# Edits to a minibinder against mRNA interferase MazF

The target was mRNA interferase MazF.

Target sequence: MRRGQVWRIPTVGRERTVLVVGADEVTALYGQALCVVVHEPGAFPESLVTVPLTEPVQGVVGVPDVAGFRQARFDHGKLLGRVDTDTMERVEIALRAILEL

Starting binder sequence: SERIRRVVRELILWGRLAIMNGGRILENIRRRTGDERLYEEARRNIIRELEEDAEQAVRVVQILIREEAAS

Backbone model:
């Protein structure tokens, strides 16, 4: 799994759609990828910390909903595609906002 | 550099998640068992893991700084 990819992965009790935001170096070293969870369209009002997606799936990212997922989750998951550069930049801006940096 | 700043930001987020998860584990032990020995053992293990993670995070940043300086 690599930064910018959207995956559907098995988690306890259900599948989740996640966007990988972790740097590839950290992901490789930790054996886990830092991700934000992709929710259905309209799950969150538009804000500084929410980012809509249209590719590779339709949804919305609420950036405070961040979690780590181990390599094993992705081994049994499905890669859906990558978000574009503008979307990743908006996510990066939102990540800065939740850290107040 | 922007790459190094993104990595540092990510490492801070990992630290926050680990602290929050550790707190949840300890609260659950206290609520469900009331066993202070088990609580203290878990607390020591969690702190040790956080310290190891912090040391590894420093090494990651040092490697990236060296690589950027060499290019």
């Amino acid at each position: 799994m690599r930064r910018g990819q959207v995956w559907r992965i098995p988690t306890v009790g259900r599948e989740r759609t996640v966007l990988v935001v972790g740097a590839d170096e950290v992901t490789a070293l930790y054996g886990q990828a830092l991700c934000v969870v992709v929710h259905e369209p309209g799950a969150f009002p538009e804000s500084l910390v929410t980012v809509p997606l249209t590719e590779p799936v339709q949804g919305v990212v609420g950036v405070p909903d961040v979690a780590g997922f181990r390599q094993a989750r992705f081994d049994h998951g499905k890669l859906l595609g990558r978000v574009d550069t503008d979307t990743m930049e908006r996510v990066e801006i939102a990540l800065r906002a939740i850290l107040e940096l | 550099s922007e790459r190094i700043r993104r990595v540092v930001r990510e490492l801070i987020l990992w630290g926050r998640l680990a602290i929050m998860n550790g707190g949840r584990i300890l609260e659950n032990i206290r609520r469900r068992t009331g066993d202070e020995r088990l609580y203290e053992e878990a607390r020591r293990n969690i702190i040790r893991e956080l310290e190891e993670d912090a040391e590894q995070a420093v090494r990651v940043v040092q490697i990236l700084i060296r690589e950027e300086a060499a290019s």

All structures and binding effects described here were computed, and experiments might show otherwise.

## Leucine 17 to alanine

Per the model, changing leucine 17 to alanine probably lowered affinity relative to the starting design. Binder Leu17, in the first helix, had packed against target Val66 and Ala67, whereas the mutant could not be placed reliably. Alanine was presumably too short to cover this hydrophobic patch.

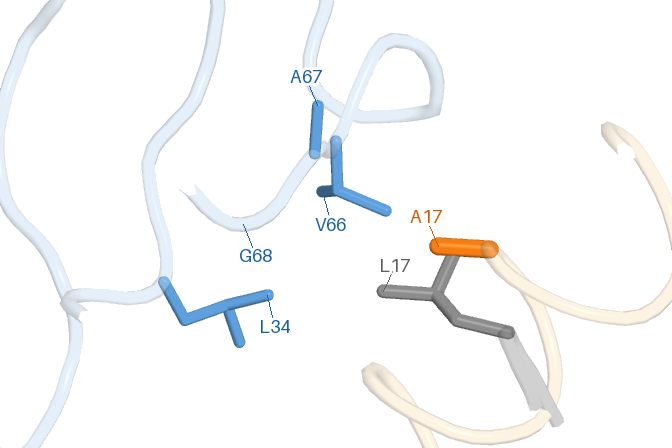
Leucine 17 to alanine, with the old side chain in gray, the new one in orange, and target Leu34, Val66, Ala67 and Gly68 in blue. Only one of the repeated predictions is pictured each time, with dashes for its possible hydrogen bonds; the description keeps to bonds found in a majority of the models.

## Valine 7 to proline and glutamate 10 to glutamine

Changing valine 7 to proline and glutamate 10 to glutamine was likely a setback for predicted binding. Binder Val7 had grazed target Ala23 and Val26, while Glu10 had contacted target Gly22, Val26 and Leu34 and hydrogen-bonded to the Ala23 backbone. No dependable complex emerged. Proline may have distorted the first helix, but the two edits could not be separated.

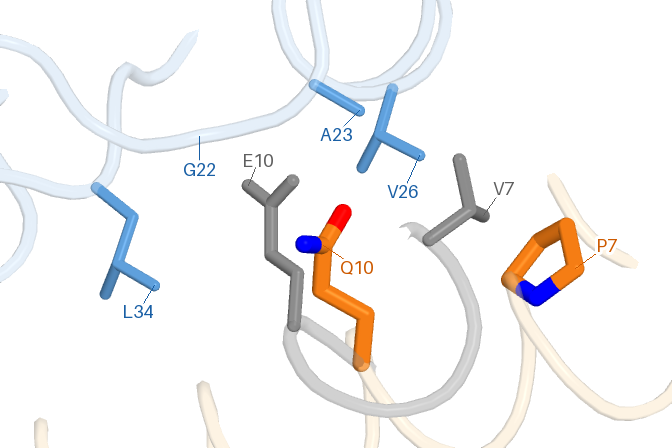
Valine 7 to proline and glutamate 10 to glutamine, with target Gly22, Ala23, Val26 and Leu34.

## Arginine 9 to lysine

The edit of arginine 9 to lysine was evaluated for its effect on binding, and the prediction was unfavorable. Binder Arg9 had formed a salt bridge with target Glu92 and rested against Leu99 and the like-charged Arg96. The mutant's placement was uncertain, leaving the cause unclear, but positive charge alone evidently did not suffice.

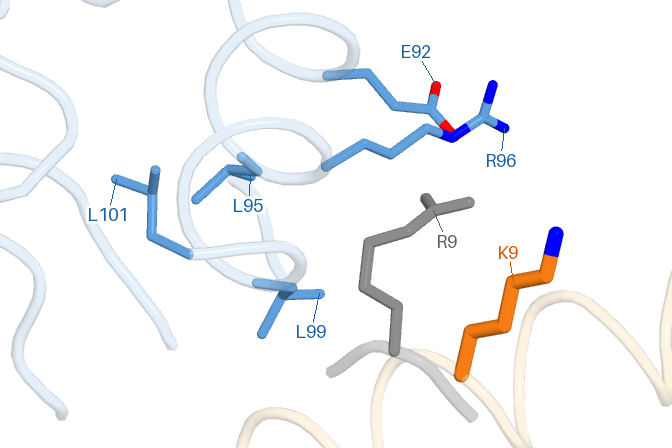
Arginine 9 to lysine, beside target Glu92, Arg96 and Leu99.

## Leucine 13 to phenylalanine

According to the model, changing leucine 13 to phenylalanine probably weakened binding. Binder Leu13 had sat against target Leu34 and Leu99, and the mutant had no well-defined bound position. Both side chains are hydrophobic, which suggested that the larger, rigid ring fitted poorly there.

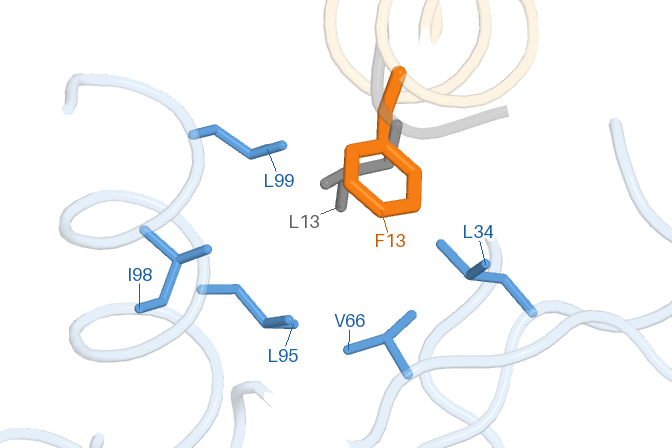
Leucine 13 to phenylalanine, among target Leu34, Val66 and Leu99.

## Valine 7 to isoleucine

Changing valine 7 to isoleucine was likely a wash for predicted binding, and it was not kept. Binder Ile7 packed against target Ala23, which valine had only brushed, and binder Arg9 gained contact with target Leu101. These additions were apparently too small to matter.

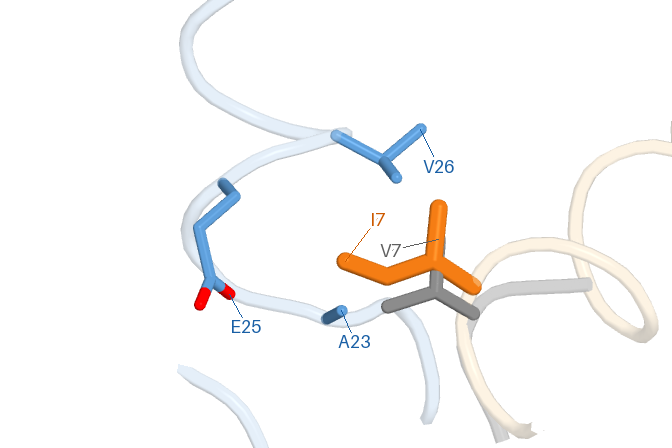
Valine 7 to isoleucine, near target Ala23, Glu25 and Val26.

## Arginine 16 to tyrosine and glutamine 56 to tyrosine

Arginine 16 to tyrosine and glutamine 56 to tyrosine were evaluated together, and the computed effect was unfavorable. Binder Arg16 had hydrogen-bonded to the backbone of target Ile98 and touched Leu99. Gln56, in the binder's second helix, had lain against target Leu29 and Tyr30. The mutant gave no trustworthy complex, and either tyrosine could have been responsible.

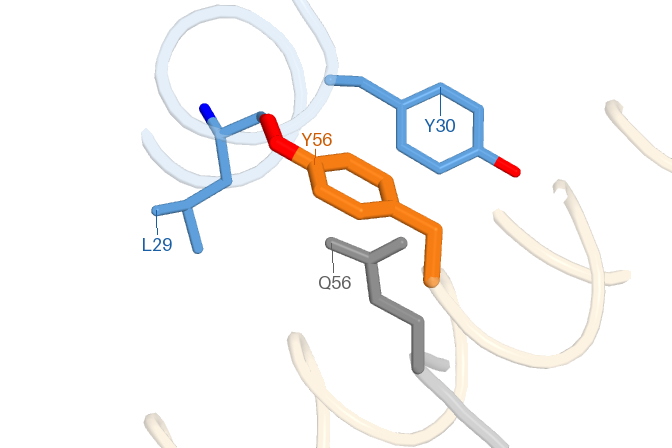
Glutamine 56 to tyrosine, with target Leu29 and Tyr30.

## Arginine 9 to proline and glutamine 56 to aspartate

Per the model, changing arginine 9 to proline and glutamine 56 to aspartate probably reduced affinity. The edits replaced the binder's salt-bridge partner for target Glu92 and a side chain lying on target Leu29 and Tyr30, and the new arrangement was unresolved. A proline within the helix or a charge beside those largely nonpolar residues might have explained the decline.

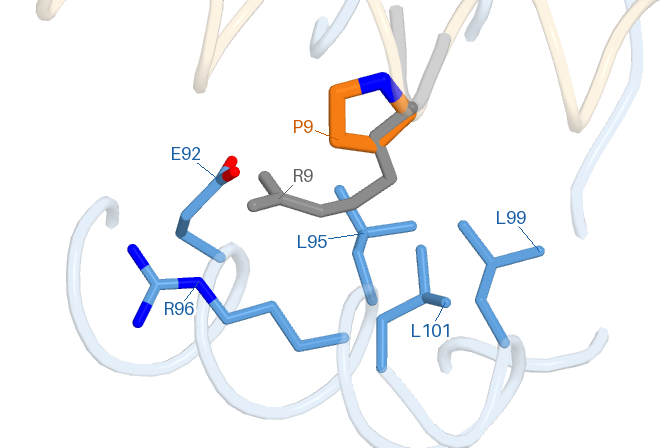
Arginine 9 to proline, laid onto the earlier design's pose, with target Glu92, Arg96 and Leu99.

## Glycine 15 to alanine and leucine 17 to alanine

Combining glycine 15 to alanine with leucine 17 to alanine was predicted to be a setback. Binder Gly15 had made no stable target contact, Leu17 had covered target Val66 and Ala67, and the mutant could not be positioned with confidence. Alanine generally favors helices more than glycine does, but any such benefit failed to offset an edit at position 17 that had already fared poorly alone.

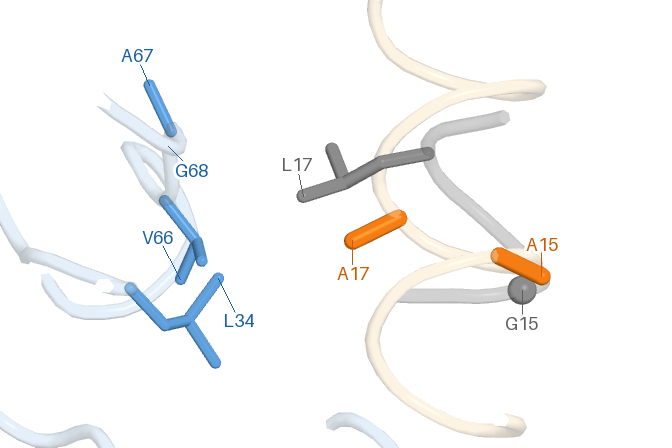
Glycine 15 to alanine and leucine 17 to alanine, with target Leu34, Val66, Ala67 and Gly68.

## Leucine 13 to isoleucine

Leucine 13 to isoleucine was assessed for its effect on binding, and the prediction was favorable. This mutant replaced the starting design as the running best. Binder Ile13 kept the contacts with target Leu34 and Leu99 and also reached Val66, although binder Arg16 lost its hydrogen bond to target Ile98. Branching closer to the backbone may have matched this hydrophobic surface better without adding bulk.

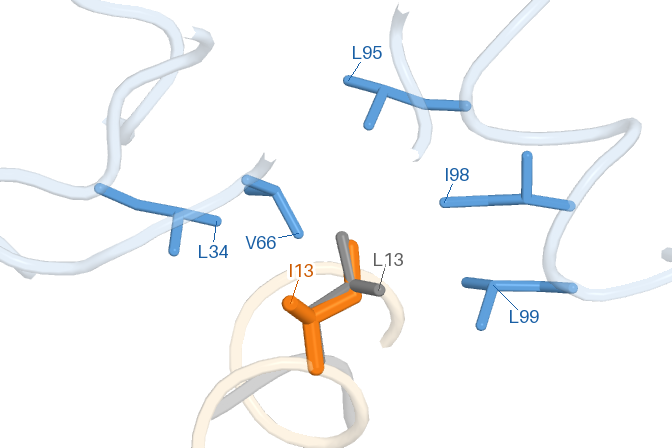
Leucine 13 to isoleucine, among target Leu34, Val66, Ile98 and Leu99.

## Arginine 9 to tyrosine

In the model, changing arginine 9 to tyrosine probably left affinity unaltered, so arginine stayed. Binder Tyr9 still lay against target Arg96 and Leu99 but lacked the Glu92 salt bridge and the Leu101 contact. Two new interactions may have compensated: binder Arg6 paired with target Glu92, and binder Arg16 hydrogen-bonded to the backbone of target Leu99.

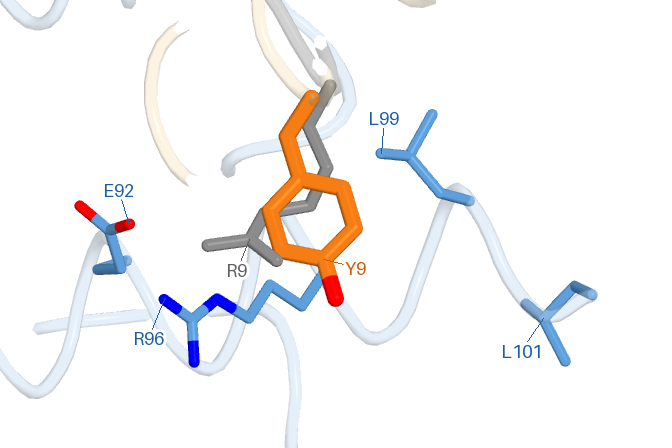
Arginine 9 to tyrosine, beside target Glu92, Arg96, Leu99 and Leu101.

## Arginine 3 to asparagine

Changing binder arginine 3 to asparagine was likely a wash in the model and was not carried forward. Asn3 only skimmed target Glu25, with which arginine had formed a salt bridge. That ion pair, near the binder's N terminus, therefore seemed to contribute little.

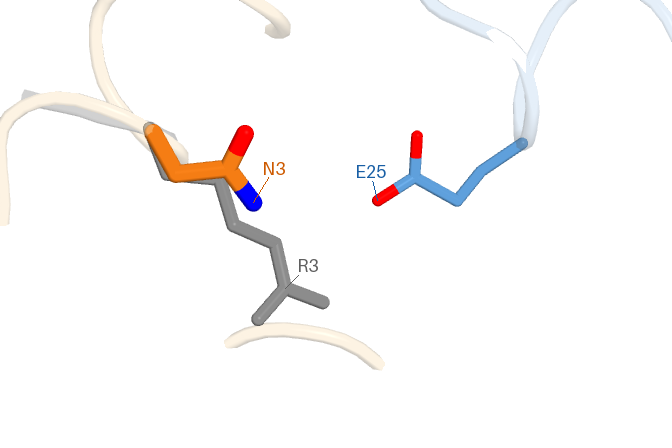
Arginine 3 to asparagine, near target Glu25.

## Leucine 11 to proline and glutamine 56 to isoleucine

Leucine 11 to proline and glutamine 56 to isoleucine were evaluated jointly, and the prediction was strongly unfavorable. In the running best, binder Leu11 packed against target Tyr30, while Gln56 lightly touched target Leu29 and Tyr30. The mutant yielded no reliable bound structure. Disruption of the first helix by proline was a plausible cause, although neither edit was tested alone.

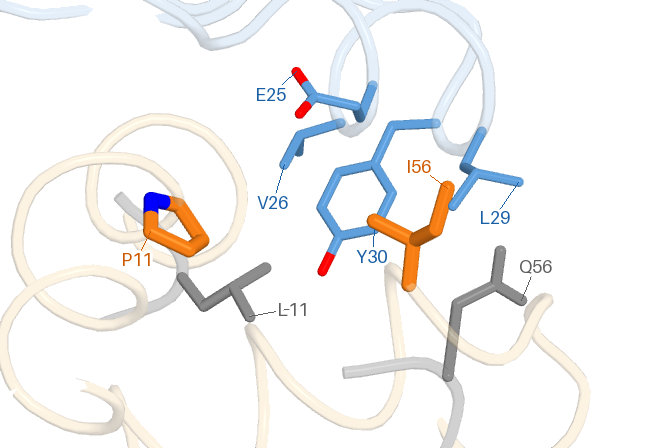
Leucine 11 to proline and glutamine 56 to isoleucine, laid onto the earlier design's pose, with target Val26, Leu29 and Tyr30.

## Glutamate 2 to glutamine

Per the model, changing glutamate 2 to glutamine probably did not alter affinity, and the running best stood. Binder Glu2 had made marginal contact with target Arg96, and Gln2 had no persistent partner. There was apparently little to lose at this peripheral position.

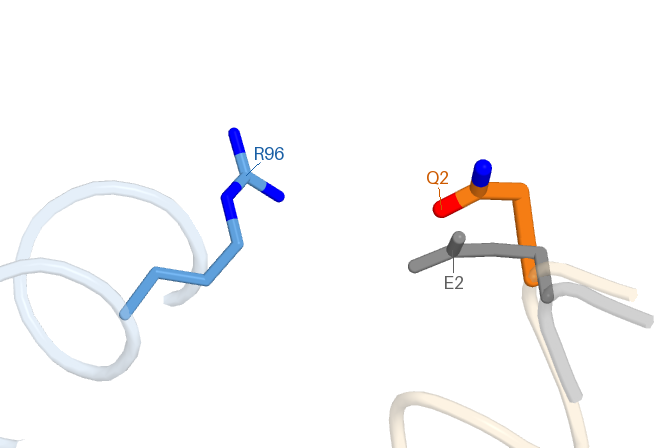
Glutamate 2 to glutamine, with target Arg96.

## Tryptophan 14 to leucine and aspartate 35 to serine

Changing tryptophan 14 to leucine and aspartate 35 to serine was likely a large improvement in predicted binding, and both edits entered the running best. Binder Trp14 had spanned target Tyr30, Gln32, Ala33, Leu34 and Gly68, whereas Leu14 touched only Tyr30 and Leu34. Position 35, in a binder loop, made no lasting target contact before or after.

Elsewhere, binder Asp53 gained a hydrogen bond to target Gln32, and binder Val7 and Leu17 gained packing against target Glu25 and Val66, respectively. Binder Arg6 no longer lay near the like-charged target Arg3, and both it and binder Arg9 lost contact with target Glu92. The smaller leucine may have let the helices settle more favorably, but a contribution from serine could not be excluded.

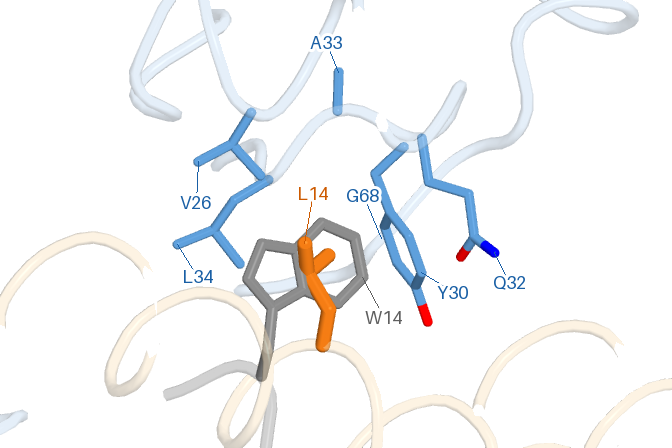
Tryptophan 14 to leucine, with target Tyr30, Gln32, Ala33, Leu34 and Gly68.

## Aspartate 53 to glutamate

Aspartate 53 to glutamate was evaluated, and its computed effect on binding was unfavorable. At this position in the binder's second helix, both side chains hydrogen-bonded to target Gln32 and formed a salt bridge with target Arg70. The contacts did not explain the difference.

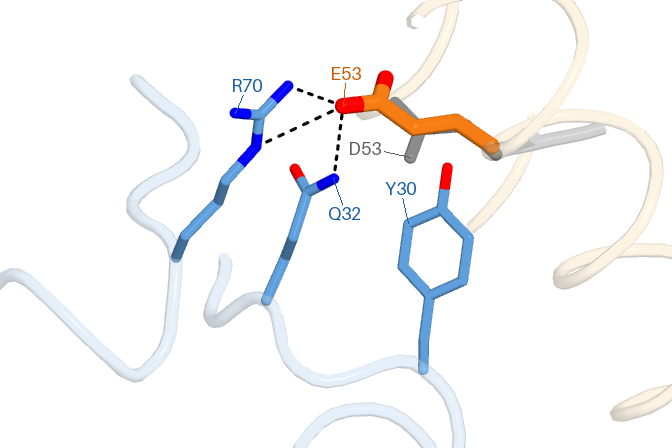
Aspartate 53 to glutamate, beside target Tyr30, Gln32 and Arg70.

## Glutamate 10 to valine

According to the model, changing glutamate 10 to valine probably lowered affinity sharply. Binder Glu10 had packed against target Gly22 and Val26 and hydrogen-bonded to the Ala23 backbone, whereas Val10 scarcely reached Val26. Binder Val7, Leu11 and Ile13 also lost packing against target Glu25, Val26 and Leu34, respectively, and binder Glu67 came near the like-charged target Glu25. Glutamate thus appeared to anchor the helix through a bond that valine's short, nonpolar side chain could not form.

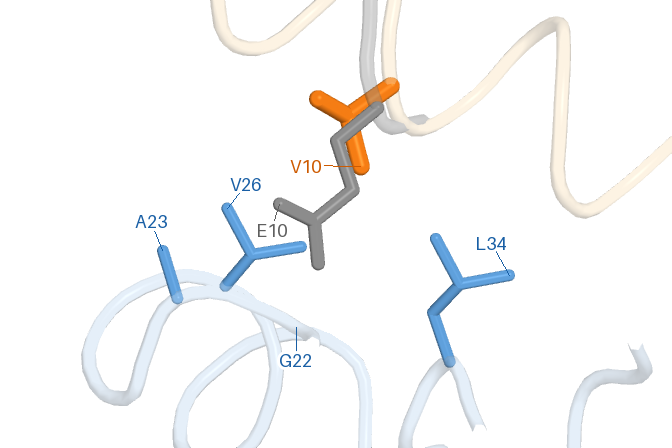
Glutamate 10 to valine, with target Gly22, Ala23, Val26 and Leu34.

## Valine 7 to lysine

Changing valine 7 to lysine was predicted to be an improvement, and this mutant became the running best. Binder Val7 had contacted target Glu25 and Val26, while Lys7 lay along Ala23 and Val26 and formed a salt bridge with Glu25. Binder Arg9 gained packing against target Glu100 and a hydrogen bond to its backbone, although binder Arg6 approached the like-charged target Arg96. Lysine's longer reach may have accounted for the gain.

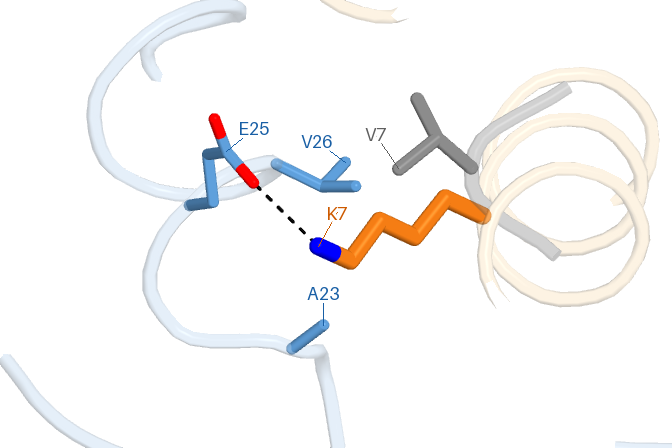
Valine 7 to lysine, near target Ala23, Glu25 and Val26.

## Isoleucine 13 to threonine

Isoleucine 13 to threonine was assessed, and the binding prediction was strongly unfavorable. Binder Ile13 had by then rested against target Leu99 and Leu101, and no convincing placement was found for the mutant. Threonine branches as isoleucine does but is smaller and polar, which suggested that the site needed hydrophobic bulk as well as shape.

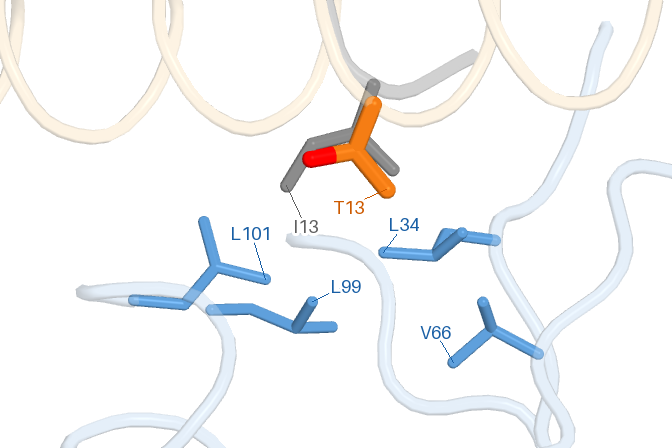
Isoleucine 13 to threonine, laid onto the earlier design's pose, with target Leu34, Val66, Leu99 and Leu101.

## Lysine 7 to methionine

Per the model, changing lysine 7 to methionine probably made no difference to affinity, and lysine was retained. Binder Met7 packed against target Ala23, Glu25 and Val26 without a salt bridge. That an uncharged side chain did about as well suggested that length and packing mattered more here than charge.

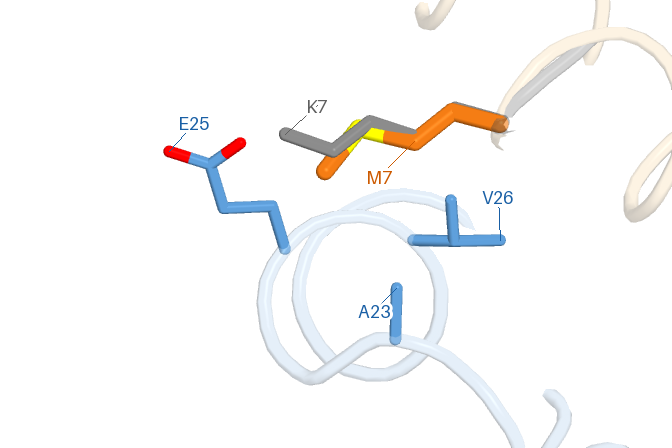
Lysine 7 to methionine, near target Ala23, Glu25 and Val26.

## The resulting design

The best design overall combined valine 7 to lysine, leucine 13 to isoleucine, tryptophan 14 to leucine and aspartate 35 to serine. It was predicted to bind far better than the starting design, and its interface was modelled with confidence.

Final binder sequence: SERIRRKVRELIILGRLAIMNGGRILENIRRRTGSERLYEEARRNIIRELEEDAEQAVRVVQILIREEAAS

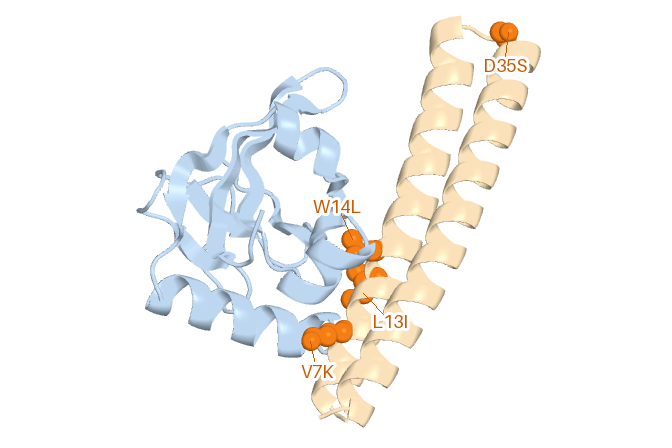
The whole final complex, with the target in pale blue, the binder in pale orange and the side chains that differ from the start as orange spheres.

## What the predictions favored against MazF

The binder's first helix carried most of the interface. The predictions favored glutamate at position 10, bonded to the backbone of target Ala23, and a long, flexible lysine or methionine at position 7, across target Ala23, Glu25 and Val26. Medium-sized aliphatic side chains suited the hydrophobic surface: binder Leu11 on target Val26 and Tyr30, Ile13 on target Leu99 and Leu101, Leu14 on target Tyr30 and Leu34, and Leu17 on target Val66 and Ala67. Leu14 was tested only together with Ser35.

On the second helix, the predictions preferred aspartate to glutamate at position 53, facing target Gln32 and Arg70. Binder Gln56, Val60 and Ile63 covered the patch formed by target Leu29 and Tyr30, although their individual contributions were not isolated. Binder positions 2 and 3 tolerated loss of charge, and position 9 accepted arginine or tyrosine.

The predictions argued against phenylalanine or threonine at binder position 13, valine at 10, alanine at 17 and lysine at 9. Proline in the first helix also appeared best avoided, although it was always accompanied by a second edit.